# Designing a nanobody against a Fis-like DNA-binding protein

The target is a putative Fis-like DNA-binding protein from bacteria. Its site is largely helical, with nonpolar and aromatic side chains bordered by acids and lysines.

Target sequence: MESMQTMDIKTSPEQVDHVQKQPLHESVQDAMERYFSQLGDTPATDLYDMVLAEVEVPMLKTVLREARYNQSKAAIMLGLSRGTLRKKLKMYGLDLWLKGQRD

Starting nanobody: EVQLVESGGGVVQPGGSLRLSCAASGFAISGTIMYWYRQAAGIERELIASIYHDGETSYADSVKGRFTISRDNSENTMYLQMNSLRAEDTGLYYCVKLSSVTADDDDENLVWGQGTLVTVSS

Predicted complex (target, then binder):
């Protein structure tokens, strides 16, 4: 699945230059429409889990960076219990990714 | 109908190399997160490498710089290139797919292959 986040695109005559600010829901919708337009006759399977992972992984990485990799702080920022955050980190292999960030 | 079939395990001397393969069917490997886990005798299964939807990878410190995870989307196959192998790398290596992100039970979040045995001995 293609990334759902789009770089902000500054206004210039008929050109996309850098990062285009979009509400998250519009970025998700655009990515989904693009996915279906490219699918052809191929059946879509596991789409819920695929989309959720595509959104949650970059969200978790970004919040962890903002929390300076403090999981308790990240959990507070996310509105999740520490247990829930740890489960998601483990499920996505982000506990491994976190160890790489401390190097 | 999801299937993960590992191959490429074997016996190798310290310092040697092996390439593991995981042939996937029933889903597109590009559409999910794929993992390599390993299990040495008497130890819990250890996540050693991950490859994400965008191709970004992560590694356990114990294998970083020596192991490389990769995939070939056209053949729906994931690989683990293992270089500079050590005795402590001996174990059963599993290909693993993220399955359900909402399940409470770890067994339901992941789908596991049968494993391929790697033995590093002199």
């Amino acid at each position: 699945m293609e990334s759902m986040q789009t770089m902000d695109i500054k206004t210039s005559p008929e050109q996309v230059d850098h990062v285009q600010k979009q509400p998250l829901h519009e970025s998700v919708q655009d990515a989904m429409e693009r996915y279906f337009s490219q699918l052809g006759d191929t059946p879509a399977t596991d789409l819920y889990d695929m989309v959720l992972a595509e959104v949650e992984v970059p969200m978790l990485k970004t919040v962890l960076r903002e929390a300076r990799y403090n999981q308790s702080k990240a959990a507070i920022m996310l509105g999740l219990s520490r247990g829930t955050l740890r489960k998601k980190l483990k499920m996505y292999g982000l506990d491994l990714w976190l160890k790489g960030q401390r190097d | 109908e999801v299937q993960l079939v590992e191959s490429g395990g074997g016996v190798v001397q310290p310092g040697g190399s092996l390439r593991l393969s995981c042939a996937a069917s029933g889903f597109a490997i590009s559409g999910t997160i794929m993992y390599w886990y390993r299990q040495a005798a008497g130890i819990e299964r250890e996540l050693i490498a991950s490859i994400y939807h965008d191709g970004e990878t992560s590694y356990a410190d114990s294998v970083k710089g020596r192991f490389t995870i990769s995939r070939d989307n056209s053949e729906n196959t994931m690989y683990l290139q293992m270089n500079s192998l050590r005795a402590e790398d001996t174990g059963l290596y599993y290909c693993v797919k993220l399955s359900s992100v909402t399940a409470d039970d770890d067994d339901e979040n992941l789908v596991w292959g049968q494993g391929t045995l790697v033995t590093v001995s002199s």

Every structure and binding outcome here is computed rather than measured. Numbering is sequential along each chain and follows no antibody scheme.

Two target stretches supply most of the site, roughly Asp46 to Lys61 and Lys87 to Trp97. Each mutant is built on the best design so far, the incumbent, and compared with it.

## 1. Y52W and L98Y

If Y52W and L98Y are introduced, binding is predicted to weaken greatly. In the incumbent, binder Tyr52 in CDR2 lies against target Val57, Tyr92 and Leu94 and hydrogen bonds to the backbone of Tyr92 and Gly93. Binder Leu98 in CDR3 rests on target Met91 and Tyr92. Both replacements are larger, so crowding is plausible, but the mutant cannot be placed reliably and the pair does not separate their effects.

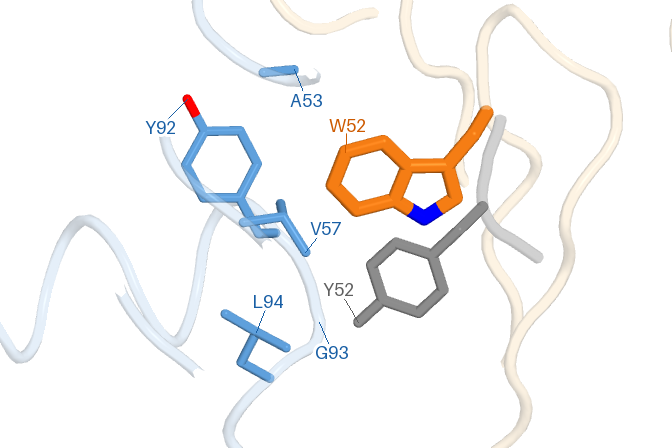
Y52W near target Val57, Tyr92, Gly93 and Leu94, with the old side chain gray, the new one orange and target residues blue. In every panel, a dashed line is a polar contact in that particular model; the text counts only contacts that most of the models share.

## 2. L98Y

With L98Y alone on the binder, predicted affinity falls far below the incumbent's. No dependable bound structure emerges. Leucine's place against target Met91 and Tyr92 may be too tight for a rigid phenol ring. This change could account for the previous loss by itself, leaving tryptophan at binder position 52 unresolved.

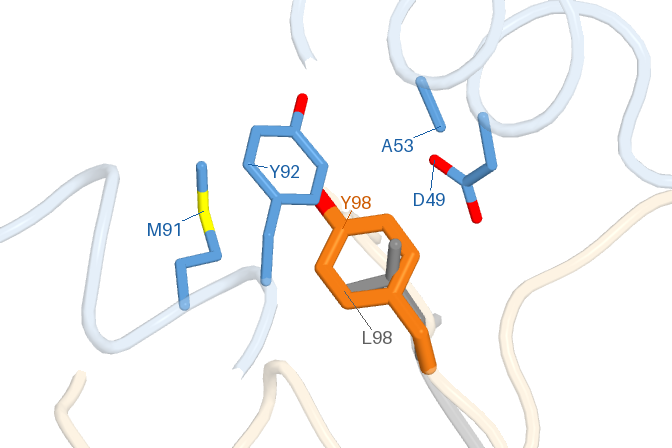
L98Y with target Asp49, Ala53, Met91 and Tyr92.

## 3. Y52V

The Y52V variant is expected to bind much less strongly. Its placement is uncertain, but a short, branched valine probably cannot span target Val57, Tyr92 and Leu94 as the ring does, and its side chain cannot hydrogen bond. Being hydrophobic is apparently not enough here.

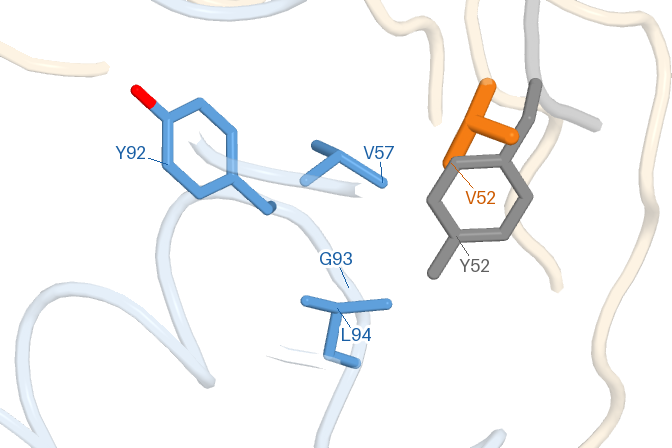
Y52V beside target Val57, Tyr92, Gly93 and Leu94.

## 4. H53T and T102G

If H53T and T102G go in together, modelled binding weakens. Binder His53 in CDR2 sits against target Ala53 and Glu54, while Thr102 in CDR3 only grazes target Tyr48, Asp49 and Leu52. Threonine offers less surface than histidine, and glycine may loosen CDR3. Without a trustworthy model of the complex, either could be responsible.

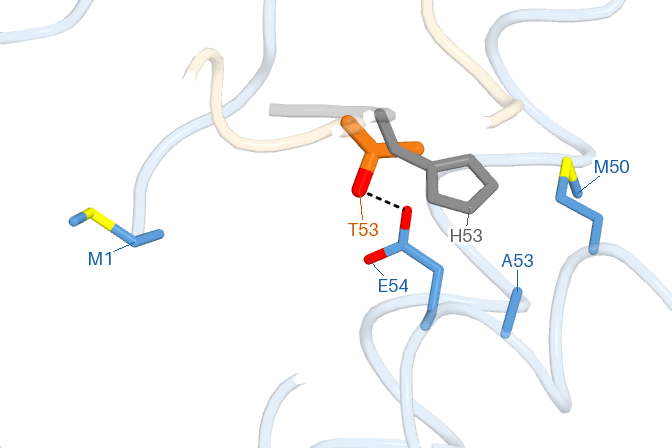
H53T near target Met50, Ala53 and Glu54.

## 5. Y35I

With Y35I on the binder, computed affinity drops sharply relative to the incumbent. Tyr35 in CDR1 hydrogen bonds to the backbone of target Met91 and leans on target Tyr92. The mutant has no well-defined binding mode, plausibly because isoleucine lacks both the hydroxyl and the reach for that job.

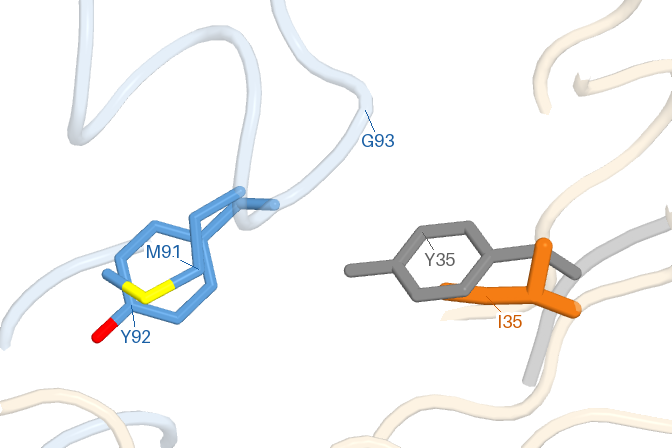
Y35I with target Met91, Tyr92 and Gly93.

## 6. I33D and K97H

The variant with I33D and K97H is predicted to bind far less strongly. Ile33 in CDR1 contacts target Tyr92, whereas Lys97 in CDR3 has no consistent partner on the target. Burying aspartate against an aromatic ring would be costly, making I33D the likelier cause. However, the mutant's position is unresolved, and K97H could affect loop shape.

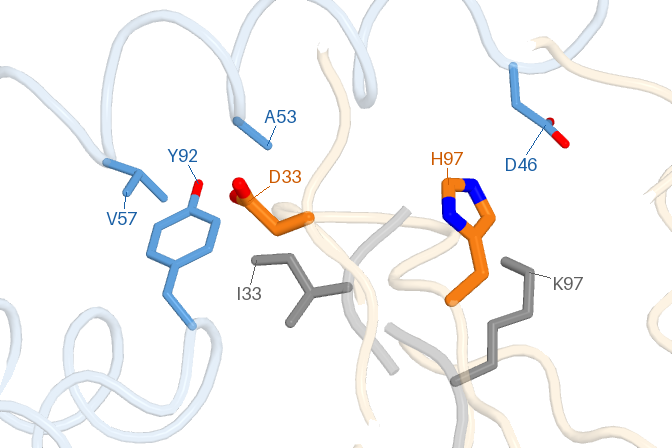
I33D and K97H with target Asp46, Ala53, Val57 and Tyr92.

## 7. N109L

If N109L is introduced, binding is expected to weaken. Asn109 in CDR3 lies against target Met91, which might seem a natural partner for leucine. No reliable complex is available to explain the loss, though the amide may suit a partly exposed position better.

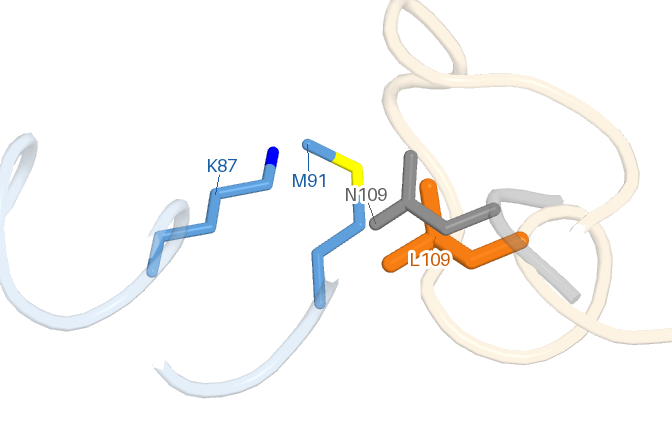
N109L near target Lys87 and Met91.

## 8. F27N

With F27N on the binder, predicted affinity about matches the incumbent's. Phe27 in CDR1 has no lasting target contact, while Asn27 hydrogen bonds to target Asp46. Elsewhere, binder Ser58 loses contact with target Trp97, and binder Asp61 no longer sits near the like-charged target Asp103. These shifts may cancel, or the new bond may merely replace one to water. The change is not kept.

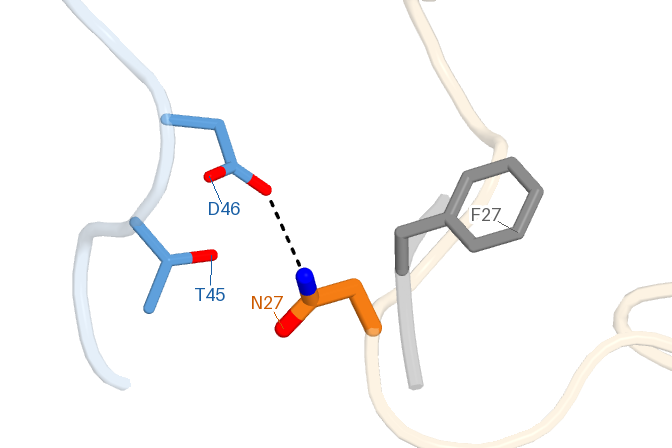
F27N beside target Thr45 and Asp46.

## 9. Y52F

The Y52F variant is expected to bind about as strongly as the incumbent. Phenylalanine gives up the hydrogen bonds to the target's Tyr92 and Gly93 backbone, keeps contact with Leu94, and trades Val57 and Tyr92 for Lys61 and Trp97. Binder Tyr35 gains a bond to the target's Tyr92 backbone, while binder Ala103 loses one to target Lys87.

Set beside valine, this suggests that the ring matters more than its hydroxyl. The incumbent retains tyrosine.

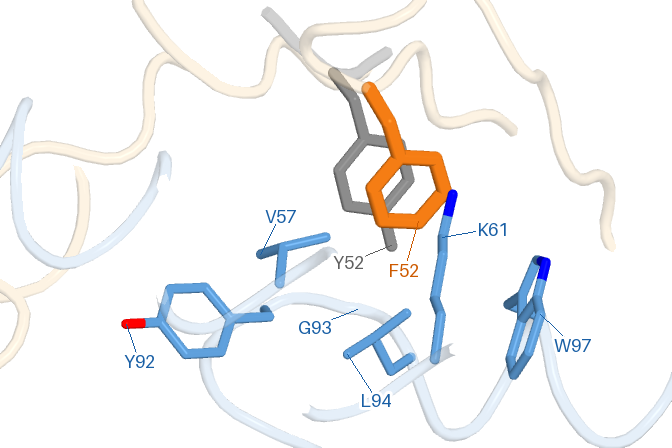
Y52F among target Val57, Lys61, Tyr92, Leu94 and Trp97.

## 10. S100P and L110F

If S100P and L110F enter CDR3, modelled binding weakens greatly. Both original residues make only glancing contacts, Ser100 with target Asp49 and Met91, and Leu110 with Met91. These hardly explain such a loss, and the mutant cannot be positioned with confidence. Proline may distort the loop, but its effect is not isolated.

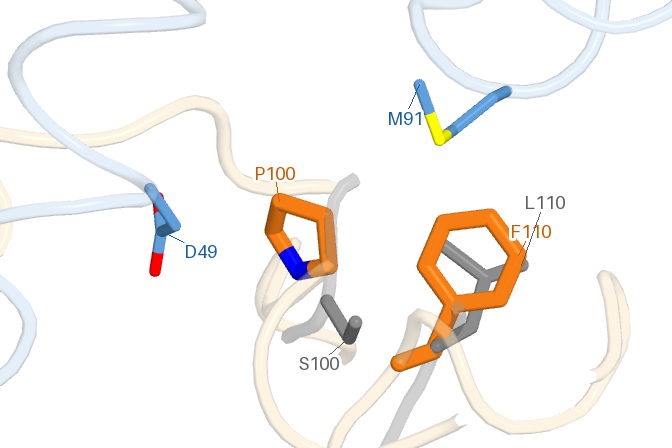
S100P and L110F with target Asp49 and Met91.

## 11. L110Y

With L110Y on the binder, predicted affinity increases over the incumbent. Where leucine only brushes target Met91, tyrosine settles against it and hydrogen bonds to its backbone. The longer side chain and its hydroxyl appear to turn a marginal contact into a useful one. This mutant becomes the incumbent.

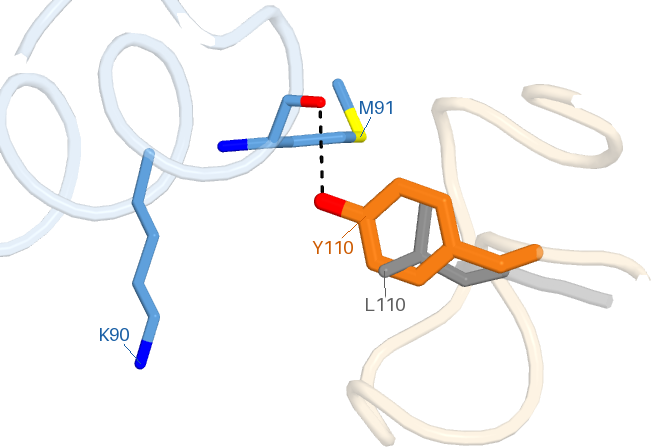
L110Y near target Lys90 and Met91.

## 12. L98W and S99H

The variant with L98W and S99H is predicted to bind much less strongly. In CDR3, Leu98 fits against target Met91 and Tyr92, while Ser99 just skims target Asp49. The mutant gives no convincing bound arrangement. Crowding by tryptophan would agree with L98Y, although histidine may contribute.

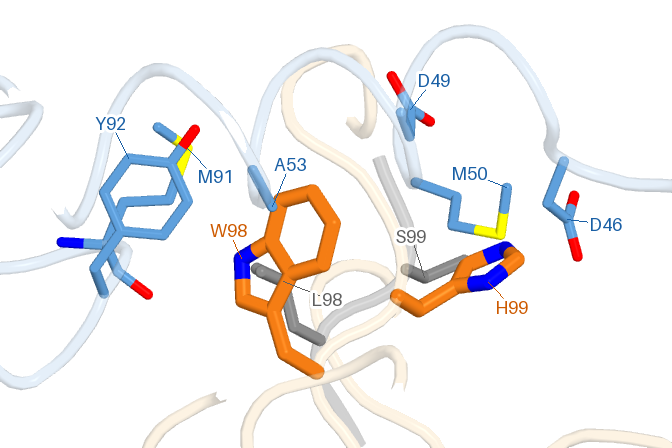
L98W and S99H with target Asp49, Ala53, Met91 and Tyr92.

## 13. G31N

If G31N is introduced, binding is predicted to improve. Gly31 in CDR1 scarcely reaches target Met50, whereas asparagine has a side chain to lay against it. Binder Asn109 also gains a hydrogen bond to target Lys87, while binder Glu56 loses one to target Trp97 and binder Val101 loses contact with target Tyr92. Better coverage of Met50 plausibly explains the gain, and G31N joins L110Y in the incumbent.

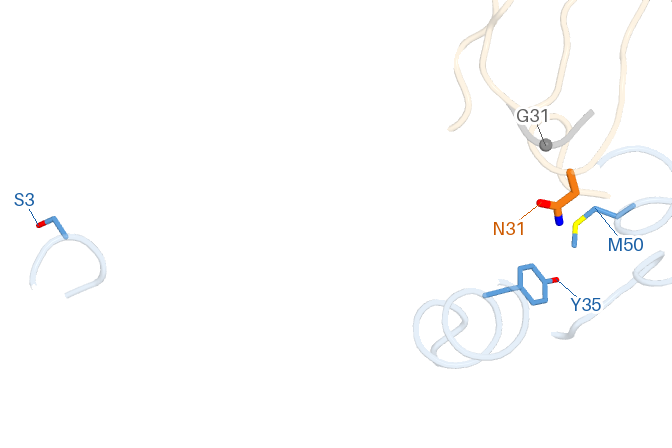
G31N near target Ser3 and Met50.

## 14. H53K

With H53K on the binder, computed affinity decreases. Lysine replaces histidine's packing against target Ala53 and Glu54 with a salt bridge to Glu54. The binder gains contacts with target Tyr92, Leu96 and Trp97, but its Asp106 and Asn109 both lose their bonds to target Lys87. The new ion pair may not repay those losses and the cost of restraining a flexible lysine.

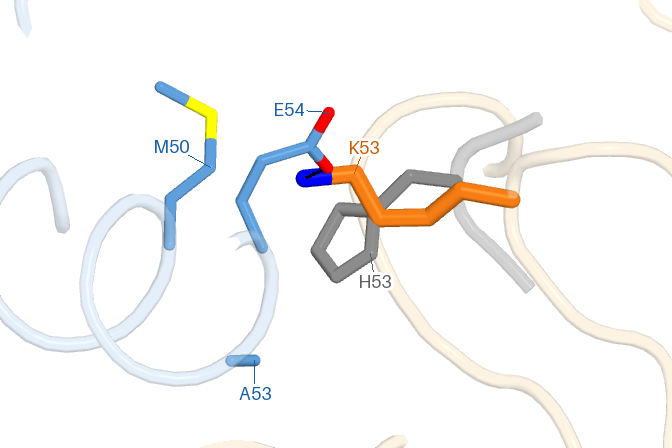
H53K beside target Met50, Ala53 and Glu54.

## 15. V101G and D106E

The variant with V101G and D106E is expected to bind far less strongly. Val101 in CDR3 nestles against target Asp49, Leu52 and Met91, and its backbone hydrogen bonds to Asp49. Glycine retains only faint contact with Asp49 and Met91. The salt bridge from binder Asp106 to target Lys87 also fades with glutamate, and binder Asn109 loses its bond to that lysine. Lost valine packing is a plausible cause, though this pair alone cannot establish it.

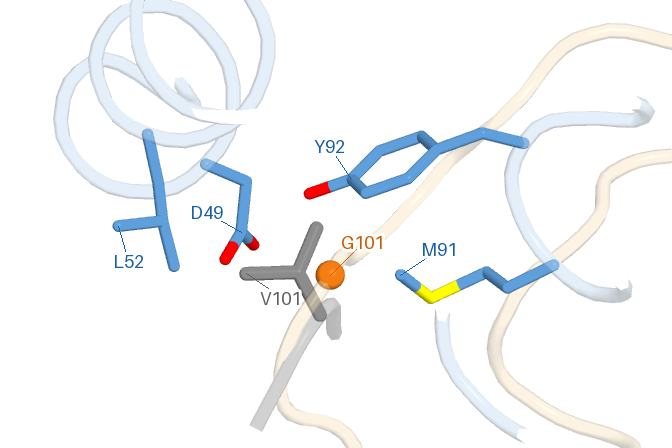
V101G with target Asp49, Leu52, Met91 and Tyr92.

## 16. S50I and Y52S

If S50I and Y52S go into CDR2, predicted binding weakens sharply. Binder Ile50 presses on target Tyr92 and Gly93, where serine only grazes Gly93, but binder Ser52 keeps none of tyrosine's contacts. Among other shifts, binder Tyr35 and Leu98 lose their packing against target Tyr92. Added bulk nearby apparently cannot stand in for the ring, and it may be disruptive itself.

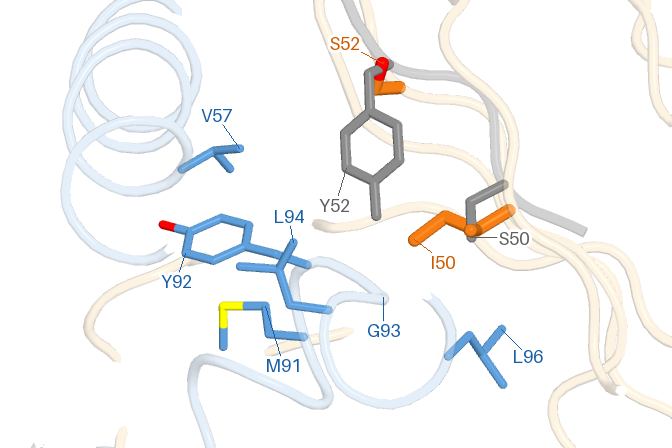
S50I and Y52S among target Val57, Tyr92, Gly93 and Leu94.

## 17. D106E

With D106E alone, modelled affinity roughly matches the incumbent's. The longer acid moves its salt bridge from target Lys87 to Lys90. Target Lys87 exchanges a hydrogen bond with binder Asn109 for one with the binder's Ala103 backbone. Either acid seems adequate, which points to V101G as the main problem in mutant 15. Asp106 stays.

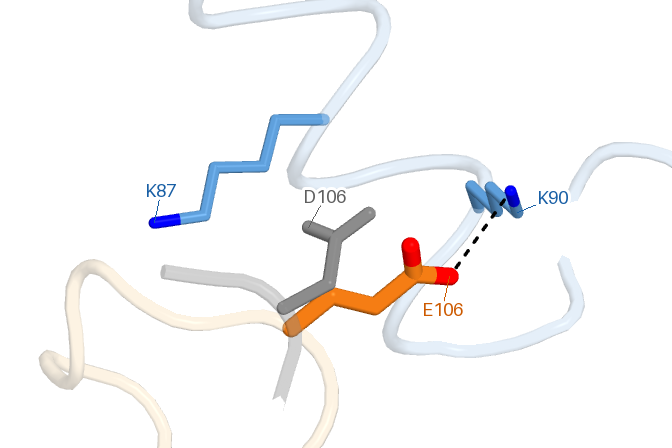
D106E with target Lys87 and Lys90.

## 18. H53T and S58N

The variant with H53T and S58N is predicted to bind more strongly. In CDR2, Thr53 gives up histidine's contact with target Ala53 but stays against Glu54 and hydrogen bonds to it, while its backbone bonds to target Gln5. Binder Asn58 rests on target Trp97, where serine only brushes Leu96 and Trp97.

Both changes are carried forward, and neither can take sole credit. H53T also appears in mutant 4, so either T102G hurts there, S58N helps here, or both.

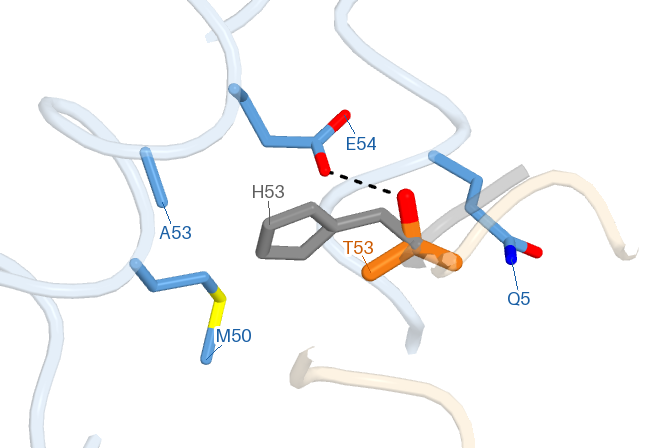
H53T near target Gln5, Met50, Ala53 and Glu54.

## 19. L98K

If L98K is introduced, binding is expected to weaken greatly. No credible placement emerges, but lysine would bring a charge into leucine's nonpolar contact with target Met91 and Tyr92. Together with the aromatic replacements, this suggests a position sensitive to both shape and polarity.

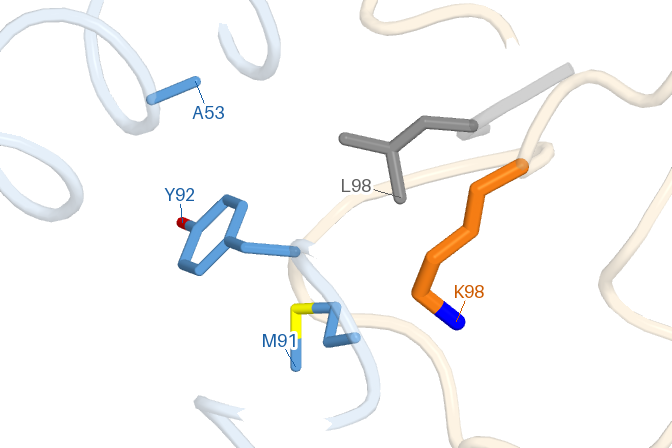
L98K beside target Ala53, Met91 and Tyr92.

## The final design and what the target wants

The best design is mutant 18, carrying G31N, H53T, S58N and L110Y. It is predicted to bind far better than the starting nanobody, and its interface is modelled with confidence.

Final sequence: EVQLVESGGGVVQPGGSLRLSCAASGFAISNTIMYWYRQAAGIERELIASIYTDGETNYADSVKGRFTISRDNSENTMYLQMNSLRAEDTGLYYCVKLSSVTADDDDENYVWGQGTLVTVSS

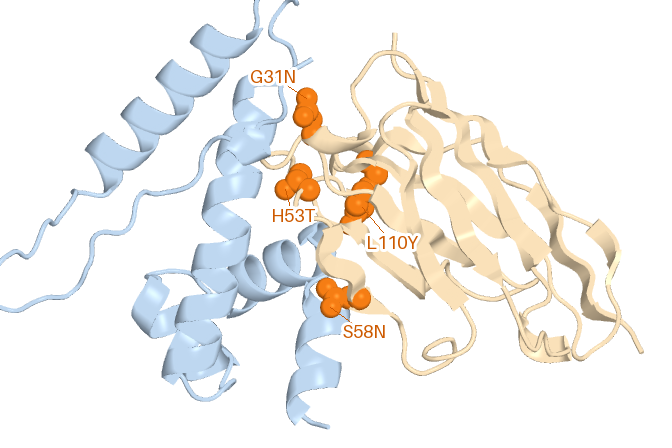
The final complex, with the target pale blue, the binder pale orange and side chains that differ from the start as orange spheres.

The predictions favor a binder that fits closely around target Met91 to Leu94. On the binder, that means leucine at 98, an aromatic ring at 52 (tyrosine or phenylalanine), and tyrosines at 35 and 110 to reach the target's Met91 backbone. Nonpolar Ile33 and Val101 also appear to carry the interface, though the evidence comes from paired changes.

Around that core, the predictions favor modest polar side chains on the binder: Asn31 against target Met50, Asn109 near target Lys87, and either acid at 106 facing target Lys87 or Lys90. Binder Thr53 and Asn58 are favored as a pair, meeting target Glu54 and Trp97.

They argue against a bulky or charged residue at binder position 98, a small one at 52, isoleucine at 35, lysine at 53 and leucine at 109. Less certainly, they disfavor aspartate at 33 and the proline and glycine changes at 100 to 102. A new hydrogen bond or salt bridge does not by itself ensure better predicted binding, so weigh each against the contacts lost elsewhere.